The target is a flavodoxin domain-containing protein from the Terrabacteria group.

Target sequence: MKTAIVYYSKHHENTKKLLDAIAQKYEVTLINVTCPETDDLSEYDFVGFASGIYYGKMHKAVLQYAEKNLPEHKKVFFMYTCGIVRAAHTNSIRKIAEEKHAEILGEYGCIGFDTFGPLKLIGGKGKGHPNAEEIRGAVEFYKEIATV

Starting minibinder sequence: GPSPRKRRLMRLLEEALEELGRAIDRTKRREEYDEELLDEMMEFWDAVVDLDELGMSEDQLEKAIAIMEEMIRRAQ

This is the structural model for those sequences.
């Protein structure tokens, strides 16, 4: 069973920390949308989409990649880092997946910021996130997805 | 209740957030723009939009406002 996770993560790489933890325990292919190894997702049984939240949505590069390259009827999941976990944060990627008739297996969100650490500068929430518990949660989320 | 100074800072934060949103919208409409700056503006907007201003210190409010004002200036 083969899994690809298509992601956008920069600067502090807080989304990448979640994905690296998964990749340390499970065989997954991480595809960075800024320099994608491949546009062909046909070989993968599971496809994940991951990024921080930008103006209420996953990063546009992830959305564009999914719209162009997600095959019909794939099994998909979503992962994101954000200021506050909200179901609405995945509305746009979920709509793309639904238009491709994908089976949405679940989503995992936690606190963290990728491009700039603004809460670090203002001493707010997000400092120290994702923490060890949240990273473990991402690994357990993937484990549940992969055993279905 | 919050002090007069804190009430002023909370209002200024809301104003800066609205200005940042407008700067994001203007930047997205340009033919050329700083992609990294736009990403920083958008992520910071999400970080601030849901913060409990009443639970923030005056120092935190001041820093958040200054960060947004600098992003807006850089996006000019």
């Amino acid at each position: 069973m083969k899994t690809a996770i298509v992601y956008y993560s920069k600067h502090h790489e807080n989304t990448k920390k979640l994905l690296d933890a998964i990749a340390q325990k499970y065989e997954v292919t991480l595809i960075n949308v800024t320099c994608p190894e491949t546009d062909d997702l046909s070989e993968y049984d599971f496809v994940g989409f991951a990024s921080g939240i930008y103006y209420g949505k996953m990063h546009k590069a992830v959305l564009q990649y999914a719209e162009k390259n997600l095959p019909e009827h794939k099994k998909v999941f979503f992962m994101y880092t954000c200021g506050i976990v909200r179901a609405a944060h995945t509305n746009s990627i979920r709509k793309i997946a639904e238009e491709k008739h994908a089976e949405i297996l679940g989503e995992y969100g936690c606190i963290g910021f990728d491009t700039f650490g603004p809460l670090k500068l203002i001493g707010g929430k997000g400092k120290g996130h994702p923490n060890a518990e949240e990273i473990r949660g991402a690994v357990e989320f993937y484990k549940e997805i992969a055993t279905v | 209740g919050p002090s007069p100074r804190k009430r002023r800072l909370m209002r200024l934060l809301e104003e800066a957030l609205e200005e940042l949103g407008r700067a994001i919208d203007r930047t997205k409409r340009r033919e050329e723009y700083d992609e990294e700056l736009l990403d920083e503006m958008m992520e910071f907007w999400d970080a601030v939009v849901d913060l409990d201003e009443l639970g923030m210190s005056e120092d935190q409010l001041e820093k958040a406002i200054a960060i947004m004002e600098e992003m807006i200036r850089r996006a000019q």

All structures and binding effects described here are computed predictions, and none has been measured.

Variant 1 makes the replacements D39->Y and F44->I in helix 2 of the starting binder, the first parent. D39 hydrogen-bonds to target Y8 and H59, and F44 rests on target P118. The variant ranks about level with the parent, which is kept. The binder shifts, with Y39 lying against target Y54 and H59 without the hydrogen bonds, and I44 meeting target L119. New packing elsewhere may offset the lost bonds.

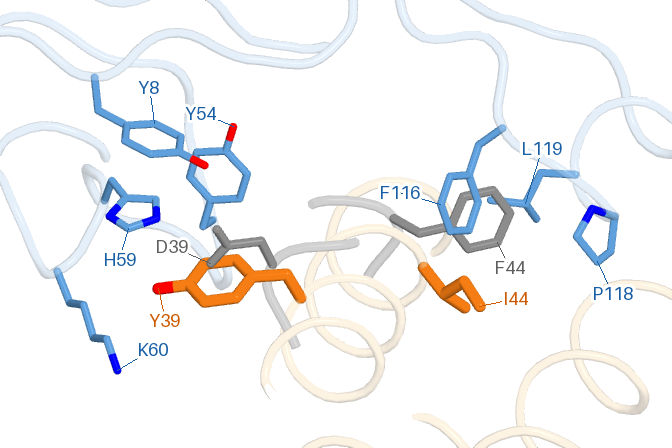
D39->Y and F44->I near target Y8, H59, P118 and L119, with old side chains in gray, new ones in orange and target residues in blue. Dashes in these pictures mark polar contacts in a single prediction; the text counts only contacts that most of the models share.

Variant 2 pairs G21->V in helix 1 with D46->V in helix 2. G21 only grazes target Y55, while D46 sits against target I53 and Y55 and hydrogen-bonds to the backbone of Y55 and G56. The pair is predicted to diminish binding sharply and is dropped. No reliable binding mode emerges. Valine's side chain cannot accept hydrogen bonds, a likely cause, though added bulk at binder position 21 could also matter.

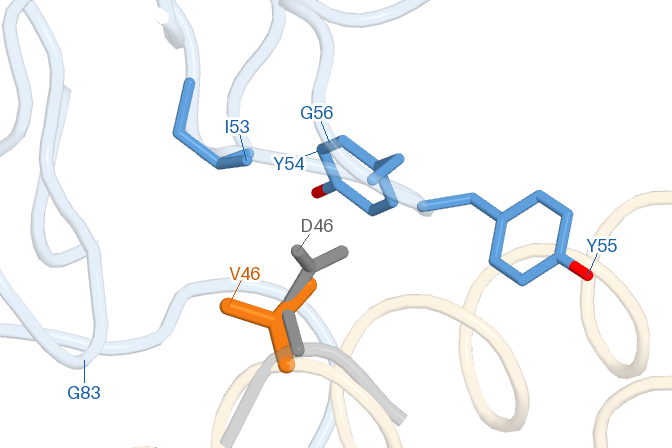
D46->V overlaid on the parent's pose, beside target I53, Y55 and G56.

Variant 3 carries E43->M and A47->S in helix 2. E43 contacts target Y54 and the F113 to T115 loop, hydrogen-bonding to D114 and T115, and A47 touches target F113. The prediction hardly moves, so the parent stays. M43 packs against target Y54, D114 and F116, S47 meets target L119, and binder D39 loses its bond to target Y8. Nonpolar packing may roughly repay the polar contacts given up.

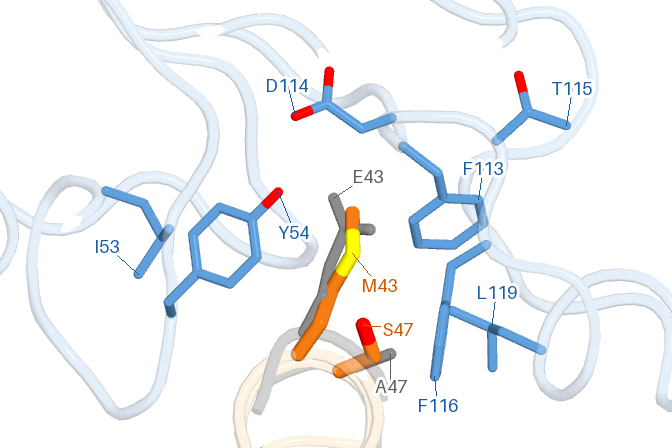
E43->M and A47->S with target Y54, F113 to F116, and L119.

Variant 4 introduces L51->S in helix 2 and I67->L in helix 3. L51 brushes target I122 and K125, and I67 leans on target L121. The modelled interface is about as good as before, and neither replacement is kept. S51 has no lasting contact and L67 only skims target L121, while binder D50 picks up target G83. The contacts surrendered seem to contribute little in this parent.

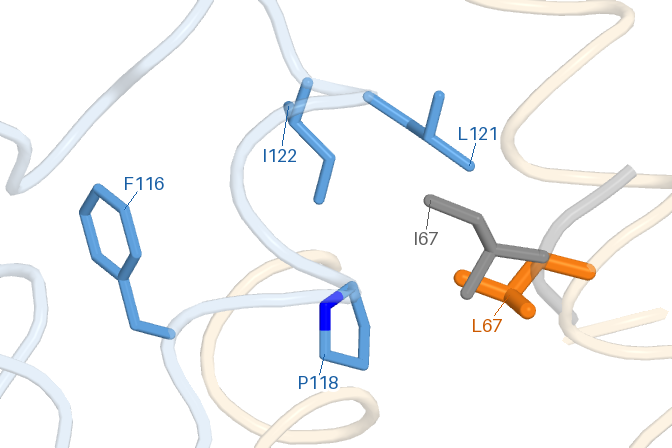
I67->L beside target P118, L121 and I122.

Variant 5 combines E43->M with D52->N in helix 2. E43 bonds to target D114 and T115, whereas D52 has no persistent partner on the target. This variant comes out ahead in the prediction and becomes the parent. M43 lies among target H11, Y54, D114 and F116, and N52 stays off the interface. Binder D50 gains a hydrogen bond to the backbone of target G83, and binder E53 reaches target I84. Flexible methionine plausibly suits its aromatic neighbours, but it brought no net gain alongside A47->S, so neither replacement can take sole credit.

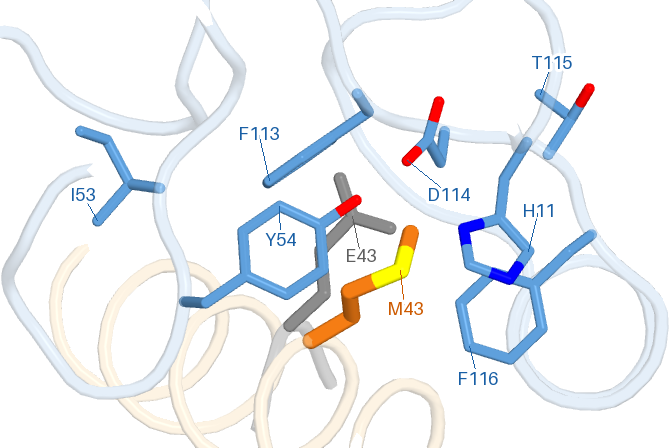
E43->M among target H11, Y54, D114 and F116.

Variant 6 makes E40->Q in helix 2 and M71->S in helix 3. E40 lies against target F116, and M71 against target P118. Together they are predicted to stabilize the complex, and both carry forward. Q40 still touches target F116, S71 falls out of contact, and binder M42 loses a backbone hydrogen bond to target Y55. A neutral amide may be easier to place beside a phenyl ring than a charge, but the contacts do not explain the gain.

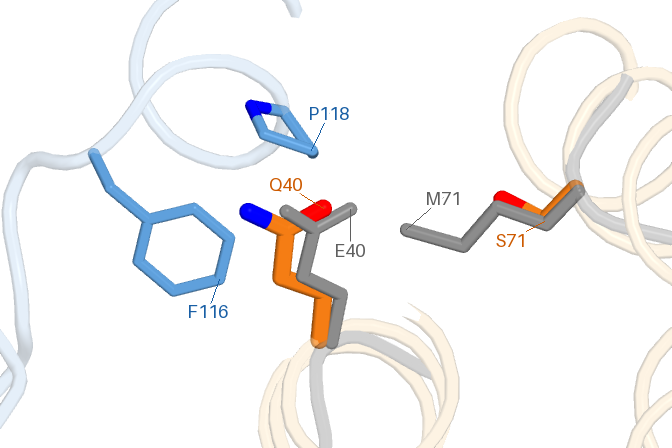
E40->Q and M71->S with target F116 and P118.

Variant 7 tries I24->K in helix 1 and L38->I in helix 2. I24 packs against target Y55, and L38 lightly touches target K60. The variant ranks far lower, leaving the parent in place. It has no dependable docked structure to inspect. Lysine may be a poor cover for the tyrosine ring, especially with target K57 nearby, and a beta-branched isoleucine could also strain helix 2.

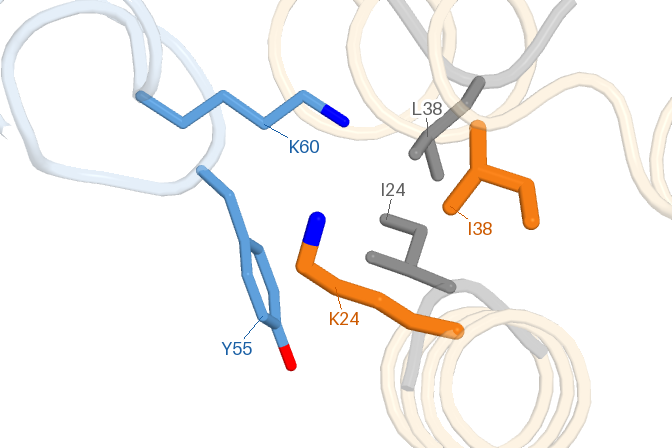
I24->K and L38->I overlaid on the parent's pose, with target Y55 and K60.

Variant 8 contains M42->W in helix 2 and Q60->M in helix 3. M42 nestles against target Y54 and Y55, and binder Q60 hydrogen-bonds to the backbone of target I122. The replacements are predicted to destabilize the complex severely and are discarded. The binder's placement becomes uncertain. Tryptophan may be too large for the space beside the tyrosines, and methionine cannot supply the glutamine's hydrogen bond.

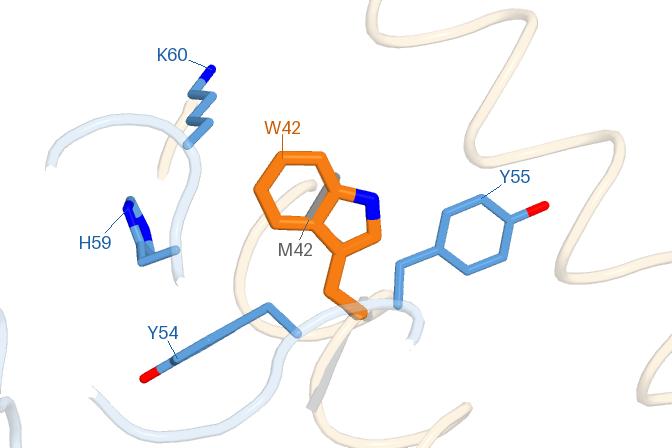
M42->W next to target Y54, Y55, H59 and K60.

Variant 9 brings D39->E in helix 2 and K63->E in helix 3. D39 bonds to target Y8 and H59 and touches H11 and Y54, while K63 rests on target I122. Predicted binding is essentially unchanged, and the parent is retained. E39 preserves those bonds and adds one to target H11, which binder E36 in turn gives up. E63 contacts target L121. The longer carboxylate appears to do much the same job as the shorter one.

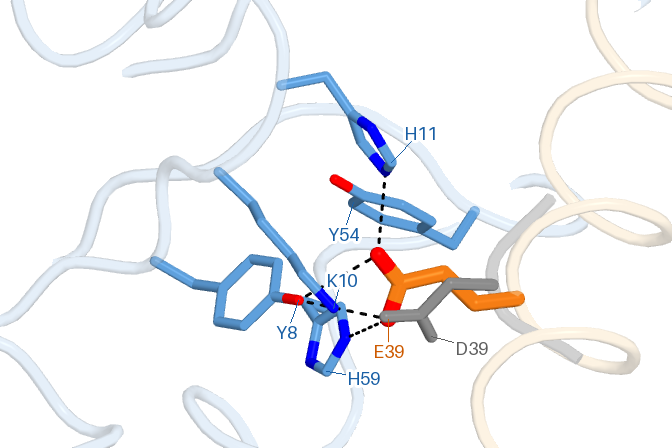
D39->E with target Y8, H11, Y54 and H59.

Variant 10 joins D46->V to L54->K in helix 2. D46 holds the backbone of target Y55 and G56, and binder L54 lies against target I84 and K125. The variant comes out far behind in the prediction and is set aside. No trustworthy pose is found. Losing the aspartate is again a likely cause, although a lysine beside target K125 could add repulsion.

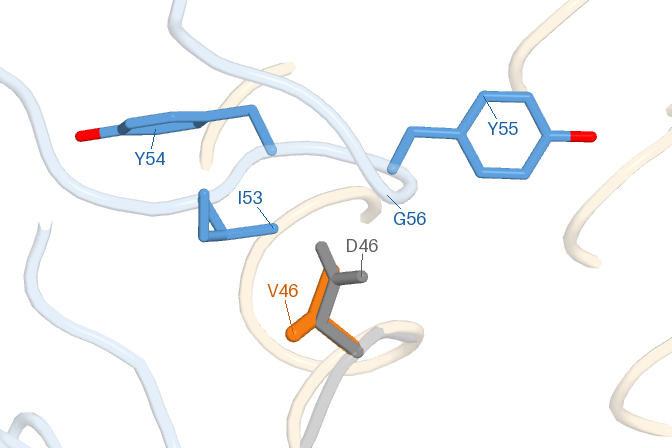
D46->V overlaid on the parent's pose, with target I53 to G56.

Variant 11 has I24->M in helix 1 and M42->R in helix 2. Both original residues touch target Y55, and M42 also touches target Y54. The modelled interface deteriorates greatly, so the parent stands. The new side chains reach the same tyrosines, but R42 puts a positive charge near target K60. Binder G21 also loses a backbone bond to target Y55, and binder F44 leaves target I122. Repulsion is a plausible reason, though the effect of M24 cannot be separated.

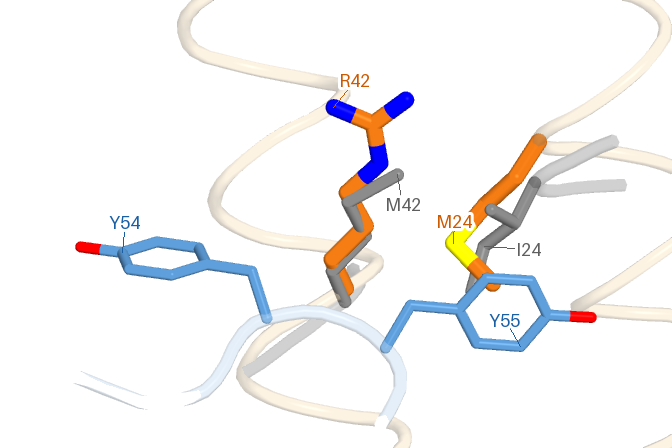
M42->R and I24->M against target Y54 and Y55.

Variant 12 makes M43->S and D46->M in helix 2. M43 contacts target H11, Y54, D114 and F116, and D46 bonds to the backbone of target Y55 and G56. A large drop in binding is predicted, and neither replacement is adopted. The binder cannot be placed with confidence. Serine is probably too short to fill the methionine's space, while M46 offers bulk where the target backbone seems to need a strong hydrogen-bond acceptor.

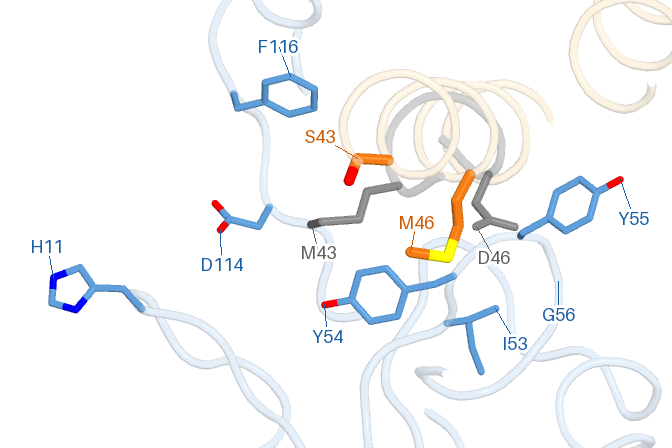
D46->M and M43->S with target H11, Y54, Y55, G56 and F116.

Variant 13 pairs D39->G in helix 2 with A64->L in helix 3. D39 links target Y8 and H59, and A64 touches target I122. It ranks far below the parent and is dropped. G39 scarcely reaches target Y54, and L64 finds no stable contact. The salt bridge from binder E35 to target K60 disappears, as do the contacts of binder F44 and Q60 with target I122. Glycine removes the carboxylate and may loosen the helix, while leucine may disturb the fit around target I122.

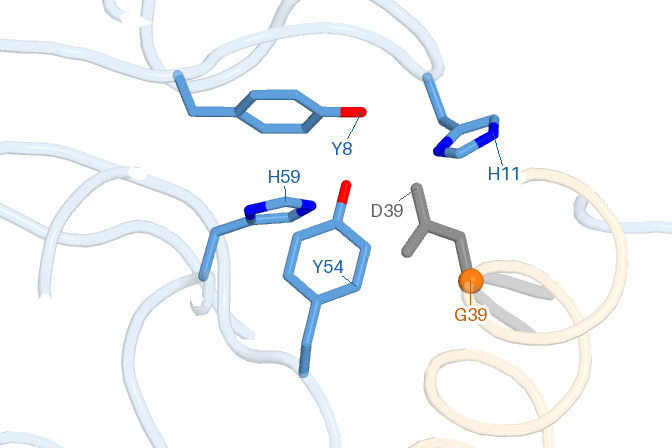
D39->G near target Y8, H11, Y54 and H59.

Variant 14 introduces D46->W and L54->Q in helix 2. D46 is seated in the target's I53 to G56 loop, and binder L54 touches target I84 and K125. The pair is predicted to destabilize the complex strongly, and the parent remains. No convincing bound arrangement results. An indole probably cannot fit this loop or replace the aspartate's bonds. Every variant lacking D46 has fared badly, which points to that residue, although each carried a second replacement.

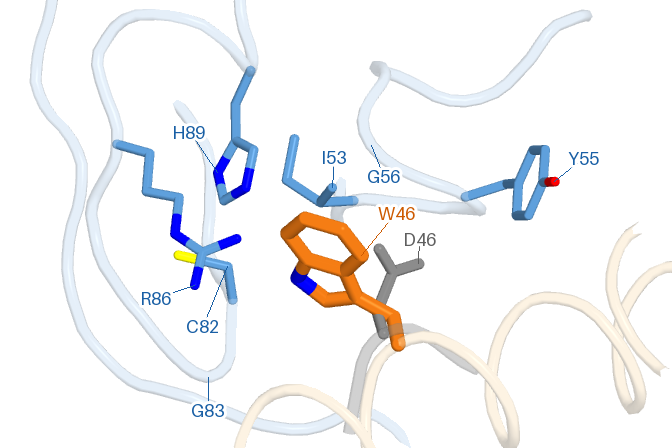
D46->W among target I53, Y55, G56, G83 and R86.

Variant 15 combines D39->Y in helix 2 with I67->V in helix 3. D39 hydrogen-bonds to target Y8 and H59, and I67 sits against target P118 and L121. The modelled interface deteriorates markedly, and the variant is not kept. Y39 retains only packing with target Y54, and V67 makes glancing contacts. Binder E35 loses target K60, while binder E36 and M43 lose contacts with target H11. Tyrosine was tolerated in variant 1, where the pose shifted, so its cost may depend on context, or the shorter valine may be responsible.

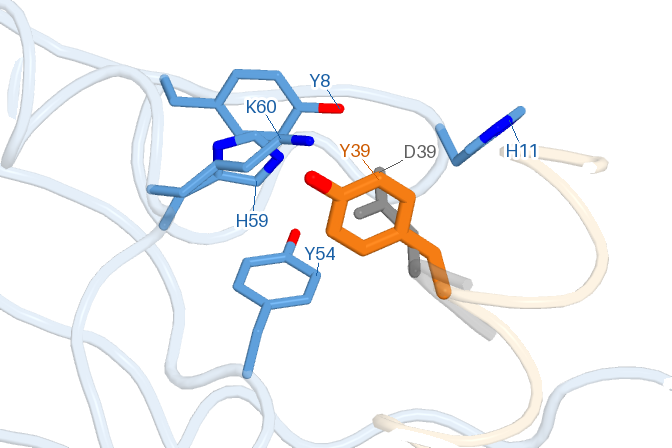
D39->Y with target Y8, H11, Y54, H59 and K60.

Variant 16 carries M42->Q and L51->A in helix 2. M42 lies against target Y54 and Y55, and L51 against target I122. The combination is predicted to boost binding and becomes the parent. Q42 keeps both tyrosines, while A51 is almost out of reach of target I122, which also loses binder F44 and A64. Binder Y33 and K63 gain packing with target K60 and L121, respectively. Glutamine is neutral and close to methionine in size, which may suit this spot, though the smaller A51 could equally let the helices settle.

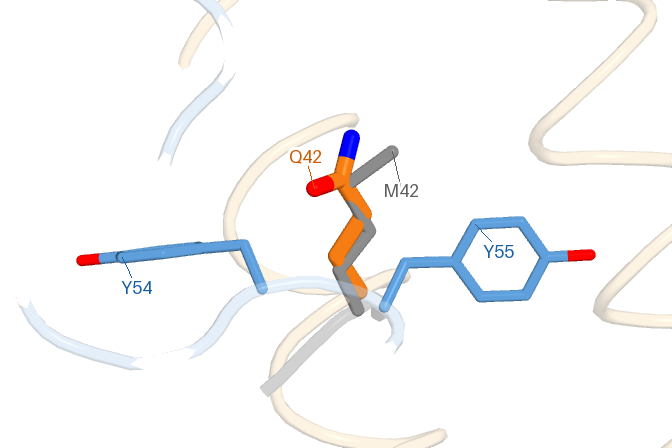
M42->Q beside target Y54 and Y55.

Variant 17 makes D25->E and K28->E in helix 1. D25 only brushes target Y55 in this parent, and K28 sits near the like charge of target K57. The variant ranks higher, and both replacements are kept. E25 packs against target Y55 and hydrogen-bonds to it, E28 lightly contacts target K57 and K60, and binder F44 regains target I122. Longer reach at position 25 and relief of repulsion at position 28 are both plausible contributors.

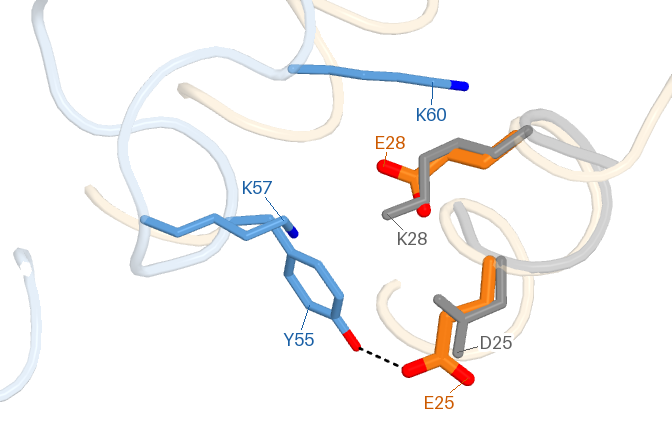
D25->E and K28->E with target Y55, K57 and K60.

Variant 17 is the best design overall, ranking far above the start with a confidently predicted interface. It carries D25->E, K28->E, E40->Q, M42->Q, E43->M, L51->A, D52->N and M71->S.

Final sequence: GPSPRKRRLMRLLEEALEELGRAIERTERREEYDEELLDQMQMFWDAVVDANELGMSEDQLEKAIAIMEESIRRAQ

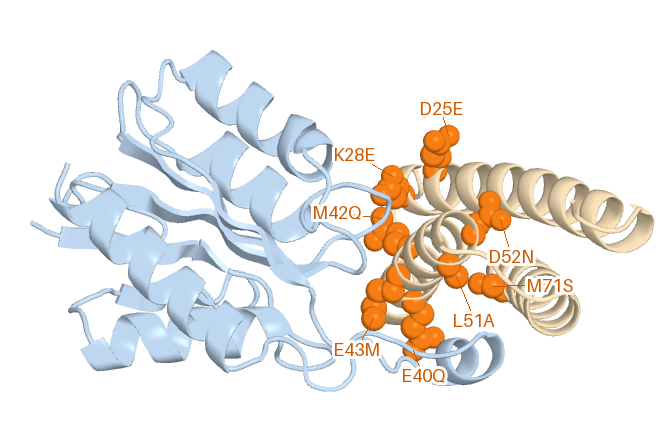
The final complex, with the target in pale blue, the binder in pale orange and side chains that differ from the start as orange spheres.

The predictions favor a binder that lays helix 2 across the target's loops, anchored by carboxylates. Because replacements came in pairs, each positional preference is an inference. The clearest is aspartate at binder position 46, bonding to the backbone of target Y55 and G56. At position 39, aspartate or glutamate can engage target Y8 and H59. Between these anchors, flexible neutral side chains are favored, with binder Q40, Q42 and M43 meeting the aromatic surface of target Y54, Y55 and F116.

Around this centre, binder I24, E25 and W45 enclose target Y55. Nonpolar F44 and I67 on the binder cover the target's P118 to I122 helix, and binder Q60 bonds to its backbone. Acidic residues suit the basic rim in the model: binder E36 pairs with target K10, binder D50 and E53 pair with target R86, and binder E28 lies near target K57 and K60. Binder positions 51 and 71 tolerate small side chains.

The predictions argue against hydrophobic replacements for binder D46, glycine at 39, and tryptophan or arginine at 42, while tyrosine at 39 is unreliable. They also disfavor adding positive charge near the target's lysines, as at binder positions 24 and 54.